Much of this site is hydrophobic: the target's strands and an adjoining helix present aromatic and aliphatic side chains, with charged residues nearby. A binder has to bury that greasy surface without crowding it or stranding a charge. The target is the AP-3 complex subunit sigma-like protein from Cucurbita, and the binder is a 90-residue helical minibinder. All structures and binding effects here are computed, and none is measured.

Target sequence: MIRAVIVMNTQGKPRFAKFYDFQPIEKQLELIRSVYGVLCSRAENVSNFVEAESIFGPDSRLVYKHFATLYFVFVFNSSENELAMLDLIQG

Starting design: SDEIERAIREVRRAIRKIRSAARKARKRSKESRRQLMKLIWEALKAIVRLIEVLDAEEKKGKASEEEEKEAEEALERFFDAILFILAQLQ

Computed backbone of the complex, before any changes:
Amino acid sequence: MIRAVIVMNTQGKPRFAKFYDFQPIEKQLELIRSVYGVLCSRAENVSNFVEAESIFGPDSRLVYKHFATLYFVFVFNSSENELAMLDLIQG
Amino acid sequence: SDEIERAIREVRRAIRKIRSAARKARKRSKESRRQLMKLIWEALKAIVRLIEVLDAEEKKGKASEEEEKEAEEALERFFDAILFILAQLQ
């Protein structure tokens, strides 16, 4: 299951976010800030898959793509097909 | 503004191409998957341009709430299409 989709710029400003499980707005902003903190420190040549339990709780991972001036982020649980997610971000 | 409206139209056109290709895609065809990924990448470029135009127009005070709502709806439609494609690839 996809839990969230987030688009943010390289300075961490969210341009789009949709959470598919209920989250109050203050928590959504906190989650987005935490995601940015992880993404902005990663090198270009590391895996685009991140274990996200520290941010989103149990059974949570995310995948991201840094494209042009934006990060595109998909948060998901173990029911999602990782090979399909990998195909999406690799193009 | 005309710049925002044009950028939204480009995103909407890119989404329509994705949806059309998804309807015509043959199951487990490498050619169909490559076409879909190419169209998704073109839509990402259009989304980047929309966000850049929105950012520029917001600094000028020219971006209306209606235009911002239309842009958000276009982004939501894009991700709905992506989730639909992901479900089909499983």
């Amino acid at each position: 299951m996809i839990r969230a989709v987030i688009v943010m710029n390289t300075q961490g400003k969210p341009r789009f976010a949709k959470f598919y499980d209920f989250q109050p707005i203050e928590k959504q902003l906190e989650l987005i800030r935490s995601v940015y903190g992880v993404l902005c420190s990663r090198a270009e040549n590391v895996s685009n898959f991140v274990e996200a339990e520290s941010i989103f709780g149990p059974d949570s991972r995310l995948v991201y793509k840094h494209f042009a001036t934006l990060y595109f982020v998909f948060v998901f649980n173990s029911s999602e097909n990782e090979l399909a997610m990998l195909d999406l971000i690799q193009g | 503004s005309d710049e925002i409206e044009r950028a939204i139209r480009e995103v909407r056109r890119a989404i329509r191409k994705i949806r059309s290709a998804a309807r015509k895609a043959r199951k487990r065809s490498k050619e169909s998957r490559r076409q879909l990924m190419k169209l998704i990448w073109e839509a990402l470029k259009a989304i980047v341009r929309l966000i850049e135009v929105l950012d520029a127009e917001e600094k000028k005070g020219k971006a209306s709430e209606e235009e911002e709502k239309e842009a958000e709806e276009a982004l939501e439609r894009f991700f709905d299409a992506i989730l639909f494609i992901l479900a089909q690839l499983q």

Substitutions are always in the binder. Each design is compared with the current lead, which at first is the starting design.

## Design 1: R33K+L86M

Briefly, what is R33K+L86M predicted to do to binding?

Prediction: Little, so the lead stands. On binder helix 2, K33 keeps arginine's salt bridge to target D87. On helix 3, M86 still lies against target A84 but trades L88 for M85. Both substitutions preserve the original chemistry.

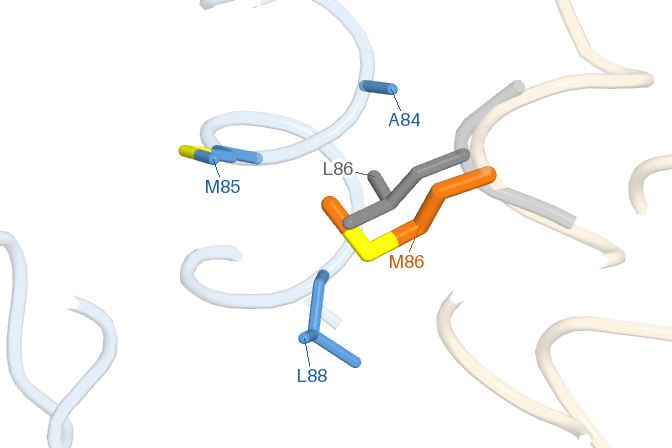
L86M beside target A84, M85 and L88, with the old side chain gray, the new one orange and target residues blue. Dashes in these pictures mark polar contacts in a single prediction; the text counts only contacts that most of the models share.

## Design 2: I82V

Should I82V bind better or worse than the current lead?

Prediction: Neither, and it is not adopted. The shorter valine on helix 3 loses isoleucine's contact with target F74 and only grazes target L88, apparently at little cost.

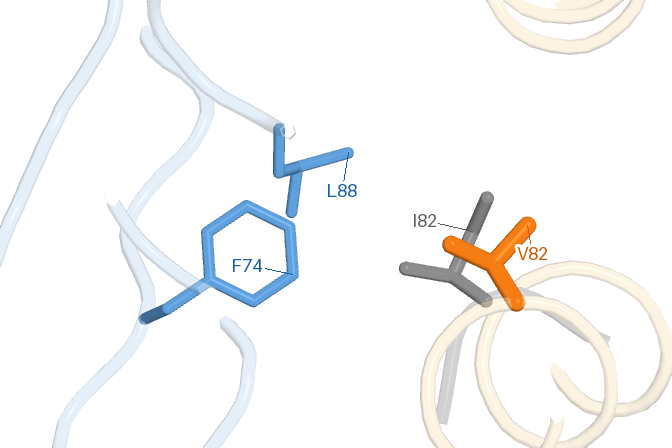
I82V with target F74 and L88.

## Design 3: F79M+L83F

How does F79M+L83F affect the computed favorability of binding?

Prediction: It falls sharply. Binder F79, on helix 3, rests against the target's strands at V5, V7, F16, F72 and F74; methionine loses V7 and F72. Binder F83 adds target V5 to leucine's I2 and Y20, while binder Q90 loses its hydrogen bond to target E80. Moving the ring along the helix may leave a hollow unfilled, though neither substitution is isolated.

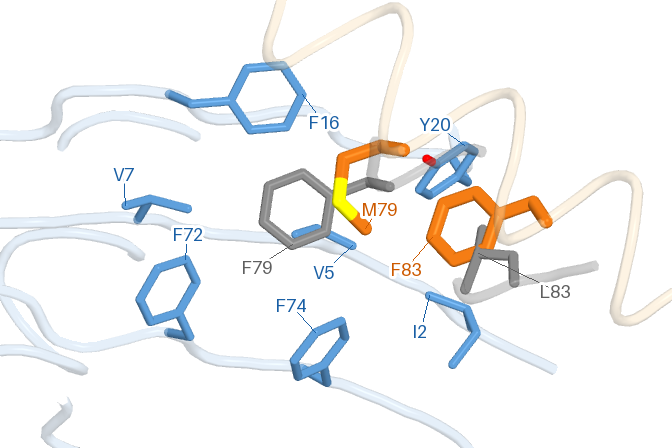
F79M+L83F among target I2, V5, V7, F16, Y20, F72 and F74.

## Design 4: E58W+L86V

What is the call on E58W+L86V: keep, cut or indifferent?

Prediction: Indifferent; binding is flat and the lead stands. Binder E58, on helix 2, forms salt bridges with target K13 and R15, whereas tryptophan finds no lasting partner. Binder V86 merely brushes target A84 and M85, where leucine sat against A84 and L88. These contacts seem dispensable.

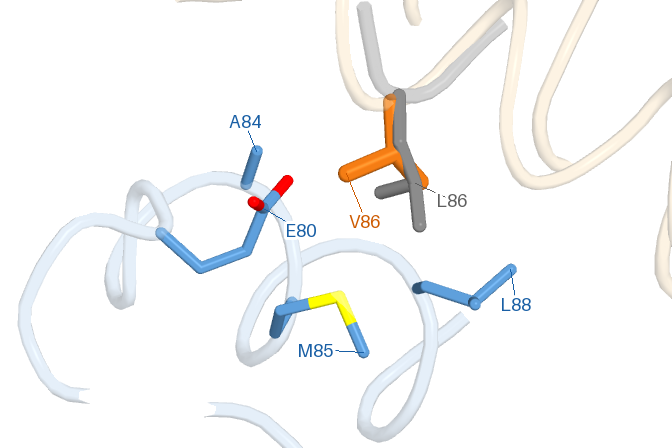
L86V near target E80, A84, M85 and L88.

## Design 5: F79L

True or false: F79L strengthens modelled binding.

Prediction: False; binding weakens. Leucine keeps target V5 and F16 but no longer reaches V7, F72 or F74. Being hydrophobic is apparently not enough here: a broad ring can span these strands and meet their aromatic side chains.

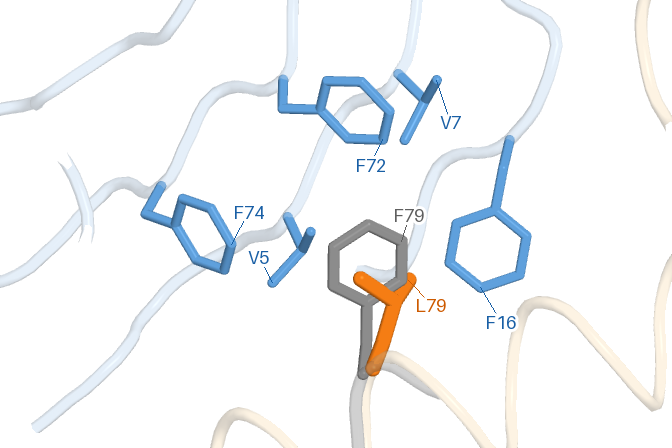
F79L facing target V5, V7, F16, F72 and F74.

## Design 6: R33K

Is a gain, a loss or no change expected from R33K?

Prediction: No change, and arginine stays. This time lysine only skims target D87 instead of forming the salt bridge, suggesting that the ion pair contributes little.

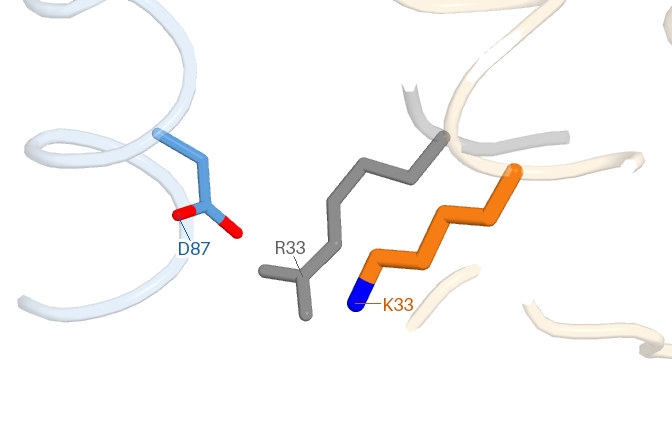
R33K beside target D87.

## Design 7: E58W

In short, what does E58W do to computed binding?

Prediction: Essentially nothing, so it is left behind. The salt bridges to target K13 and R15 vanish again, and binder F79 loses touch with target F72. Ion pairs often earn little when water can solvate both charges instead.

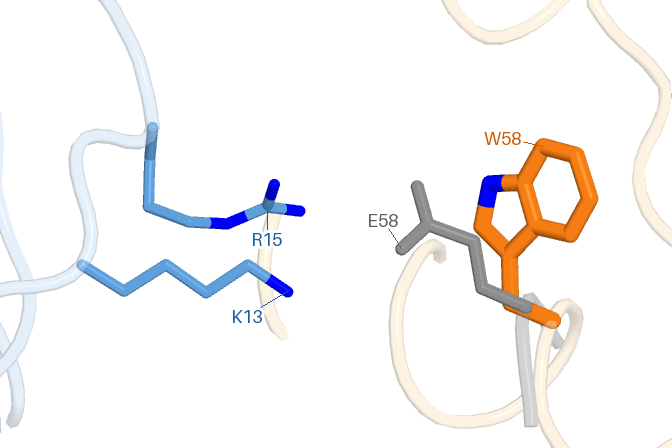
E58W near target K13 and R15.

## Design 8: E52L

Is E52L predicted to bind better or worse than the current lead?

Prediction: About equally, so the lead is unchanged. Glutamate and leucine alike only graze target loop residue T69 from helix 2, leaving little for a greasy side chain to bury. Binder Q90 also lets go of target E80 and N81, without evident penalty.

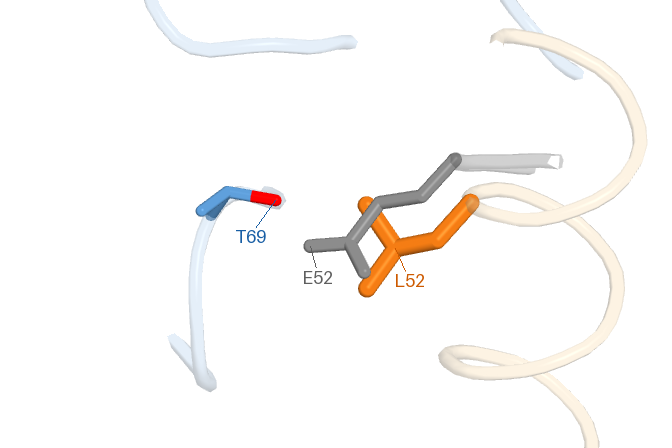
E52L beside target T69.

## Design 9: M37A+I82L

What happens to the modelled favorability of binding with M37A+I82L?

Prediction: It rises, and this becomes the current lead. On helix 2, alanine gives up methionine's contact with target D87 and lightly touches L88. Binder L82 keeps isoleucine's contact with target F74. Binder R33 loses its salt bridge, and binder Q90 now rests against target E80 without a hydrogen bond. Less bulk might let the helices settle closer, but the contacts do not explain the gain or assign it to either substitution.

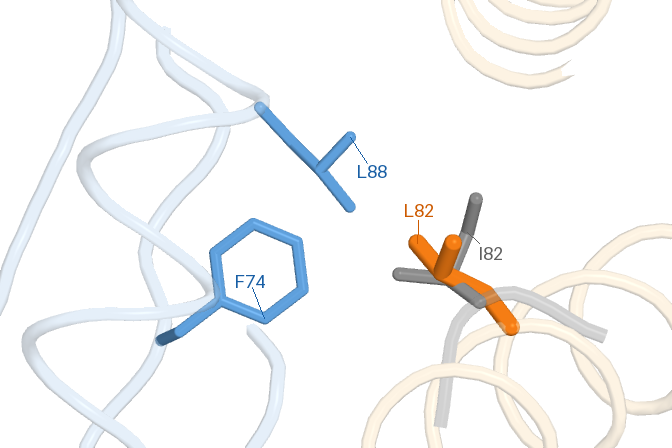
I82L with target F74 and L88.

## Design 10: L75F

Keep, cut or indifferent: how should L75F fare?

Prediction: Cut; binding is much worse. Both side chains meet target F16 from helix 3, and the only contact lost is binder Q90 with target E80. That hardly explains so large a drop; the ring may fit poorly in leucine's space.

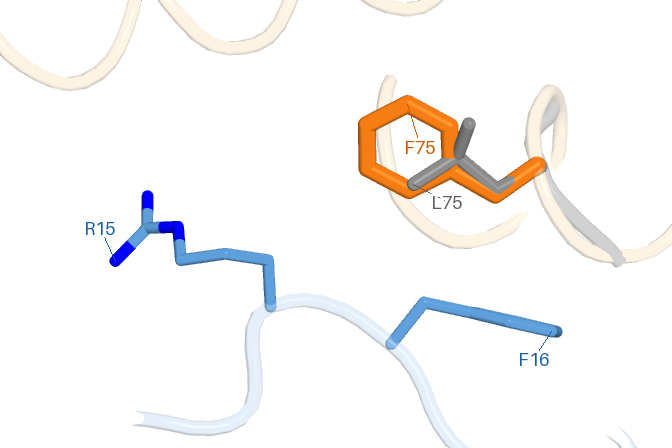
L75F beside target R15 and F16.

## Design 11: D80N+Q90M

True or false: D80N+Q90M tightens predicted binding.

Prediction: False; binding is far weaker. On helix 3, neutral N80 keeps aspartate's hydrogen bond to target Y20 but loses the salt bridge to target K18. At the binder's tail, M90 shifts from target E80 to N81 and A84. The lost charge is a plausible cause, though it is not tested alone.

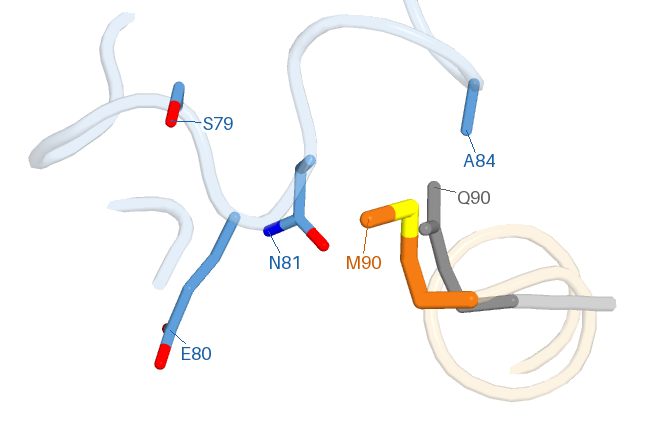
Q90M near target S79, E80, N81 and A84.

## Design 12: E76I+F79L

Does E76I+F79L give a computed gain, loss or no change?

Prediction: A large loss. On helix 3, I76 keeps target F16 but cannot form glutamate's salt bridge to K18. Binder L79 touches target V5, F16 and K18, abandoning V7, F72 and F74, and binder D80 loses target K18 and Y20. F79L alone cost less on the earlier lead, so leaving the lysine without acidic partners probably adds to the damage.

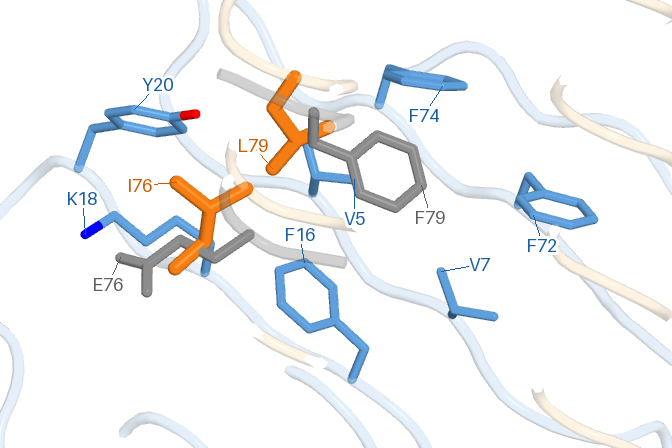
E76I+F79L among target V5, V7, F16, K18, Y20, F72 and F74.

## Design 13: L44M+E72F

Briefly, how should L44M+E72F affect binding?

Prediction: It improves binding and becomes the current lead. On helix 2, M44 retains leucine's contacts with target F67 and F72. On helix 3, binder F72 replaces an acid against target F16, plausibly a better match for that ring. Binder F78, I85 and L86 gain target F72, L88 and A84 respectively, while binder F79, D80 and Q90 lose target F72, Y20 and E80. The credit belongs to the pair.

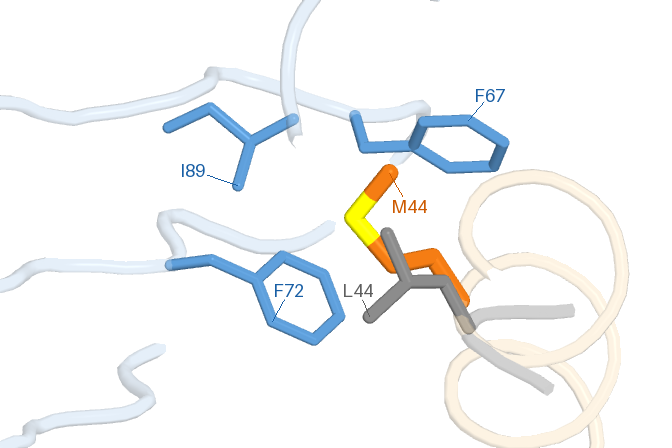
L44M with target F67, F72 and I89.

## Design 14: L75F

Does L75F model as better or worse than the current lead?

Prediction: Worse. In this background binder L75 touches target V7 as well as F16, while phenylalanine keeps only F16. The larger side chain reaches less of the target, again suggesting a shape mismatch.

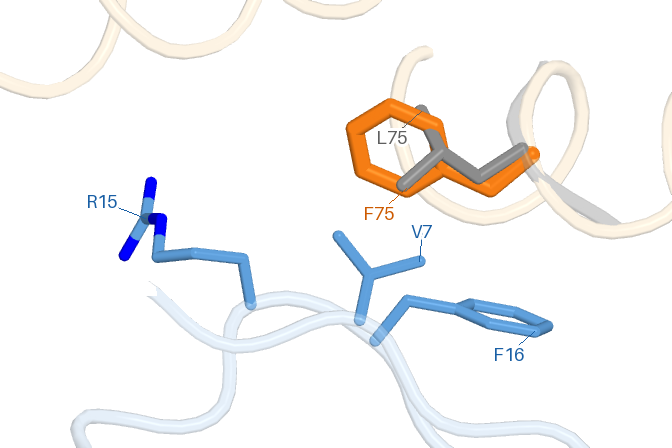
L75F with target V7, R15 and F16.

## Design 15: L86V+Q90N

How does L86V+Q90N shift the predicted favorability of binding?

Prediction: Hardly at all, so neither is carried forward. Binder V86 keeps target M85 and trades A84 and L88 for N81. Binder N90 settles against target E80, which glutamine only brushed. Binder F79 regains target F72 as binder F78 loses it, and binder I85 leaves target L88. The exchanges seem to balance.

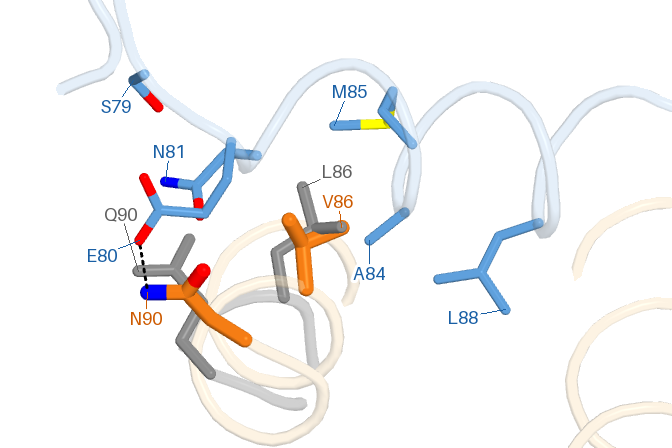
L86V+Q90N along target S79, E80, N81, A84, M85 and L88.

## Design 16: I47L+E58M

What is the computed call on I47L+E58M: keep, cut or indifferent?

Prediction: Cut; binding drops steeply. On helix 2, L47 loses isoleucine's contact with target F72, and M58 drops the salt bridges to target K13 and R15. Binder M44, V48 and F72 lose target F67, A68 and F16 respectively, although binder V48 and F79 pick up target F72. Since E58W was tolerated earlier, suspicion falls on the altered branching at position 47, without proof.

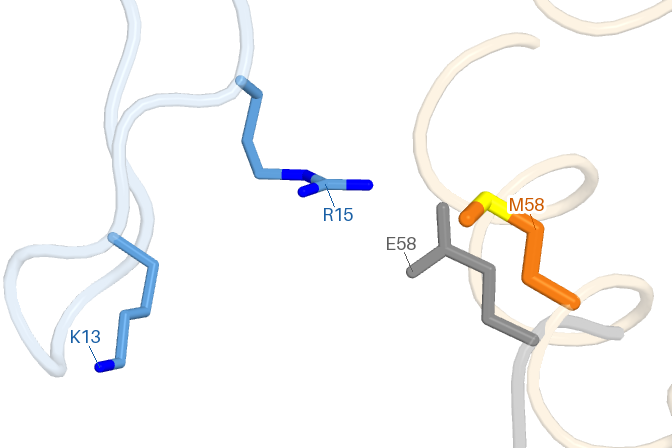
E58M near target K13 and R15.

## Design 17: I51V

True or false: I51V is expected to strengthen binding.

Prediction: False; binding is essentially unchanged, and isoleucine stays. Valine, also branched close to the backbone, still meets target R15 and L70 from helix 2, so the extra carbon seems unnecessary.

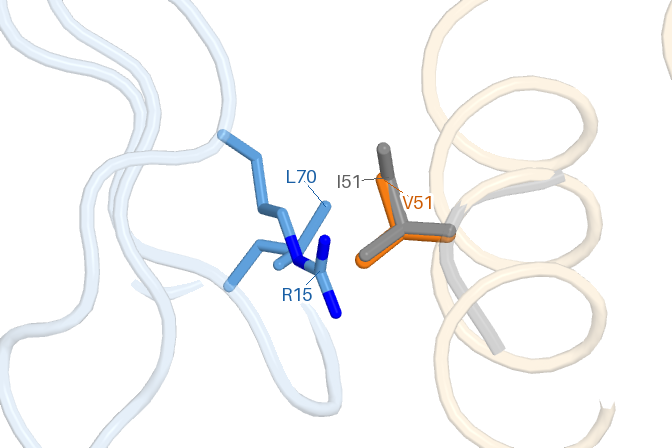
I51V against target R15 and L70.

## Design 18: L86F

Is L86F modelled as a gain, a loss or no change?

Prediction: A gain, making it the current lead. Phenylalanine keeps target M85 and L88 and exchanges A84 for F74, while binder I85 loses target L88. The ring probably helps by bridging the target's helix and strand, reaching an aromatic partner that leucine, methionine and valine all miss.

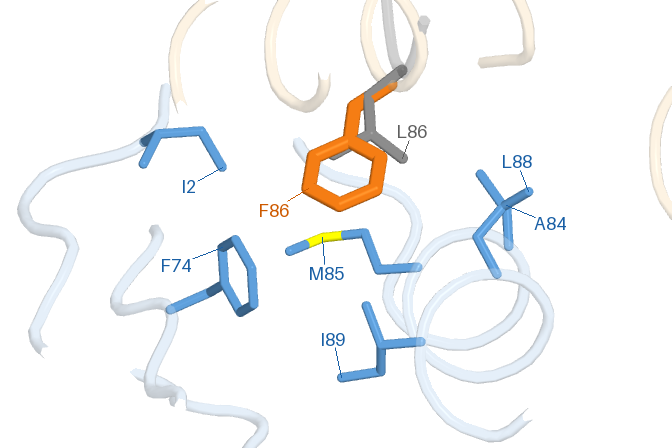
L86F among target I2, F74, A84, M85, L88 and I89.

## Design 19: L75M

In brief, what is the predicted effect of L75M?

Prediction: It impairs binding. Methionine still touches target F16, but binder F78 loses target F72 and binder F86 loses target F74, despite new contacts from binder L36 and W41 near the target's end. With both a ring and a flexible chain disfavored, leucine's shape may be what seats helix 3.

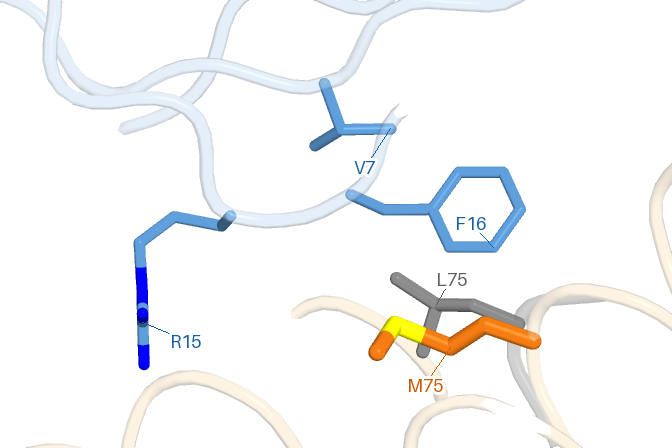
L75M beside target V7, R15 and F16.

## What the target wants

The best overall is design 18, carrying M37A+L44M+E72F+I82L+L86F. It is predicted to bind far better than the starting design, with a confidently modelled interface.

Final sequence: SDEIERAIREVRRAIRKIRSAARKARKRSKESRRQLAKLIWEAMKAIVRLIEVLDAEEKKGKASEEEEKEAFEALERFFDALLFIFAQLQ

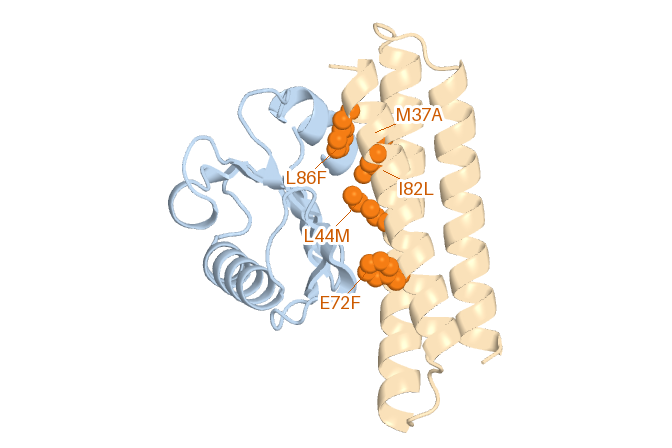
The final complex, with the target pale blue, the binder pale orange and side chains that differ from the start as orange spheres.

The predictions favor a closely fitted hydrophobic face on binder helix 3: phenylalanine at 79 across the target's strands, leucine at 75 against target F16, and phenylalanine at 86 reaching target F74. On helix 2, binder W41, M44, I47 and V48 cover the patch formed by target F67, L70 and F72. Binder A37 with L82, and M44 with F72, are favored as pairs.

Among the charges, the predictions favor keeping binder E76 and D80 near target K18, although each is replaced only alongside another substitution. Binder positions 33, 51, 52 and 58 tolerate the single substitutions tried. The changes to avoid, by these calculations, are swapping the ring at 79 for an aliphatic chain, putting phenylalanine or methionine at 75 and, less certainly, neutralizing those acids or replacing I47 with leucine.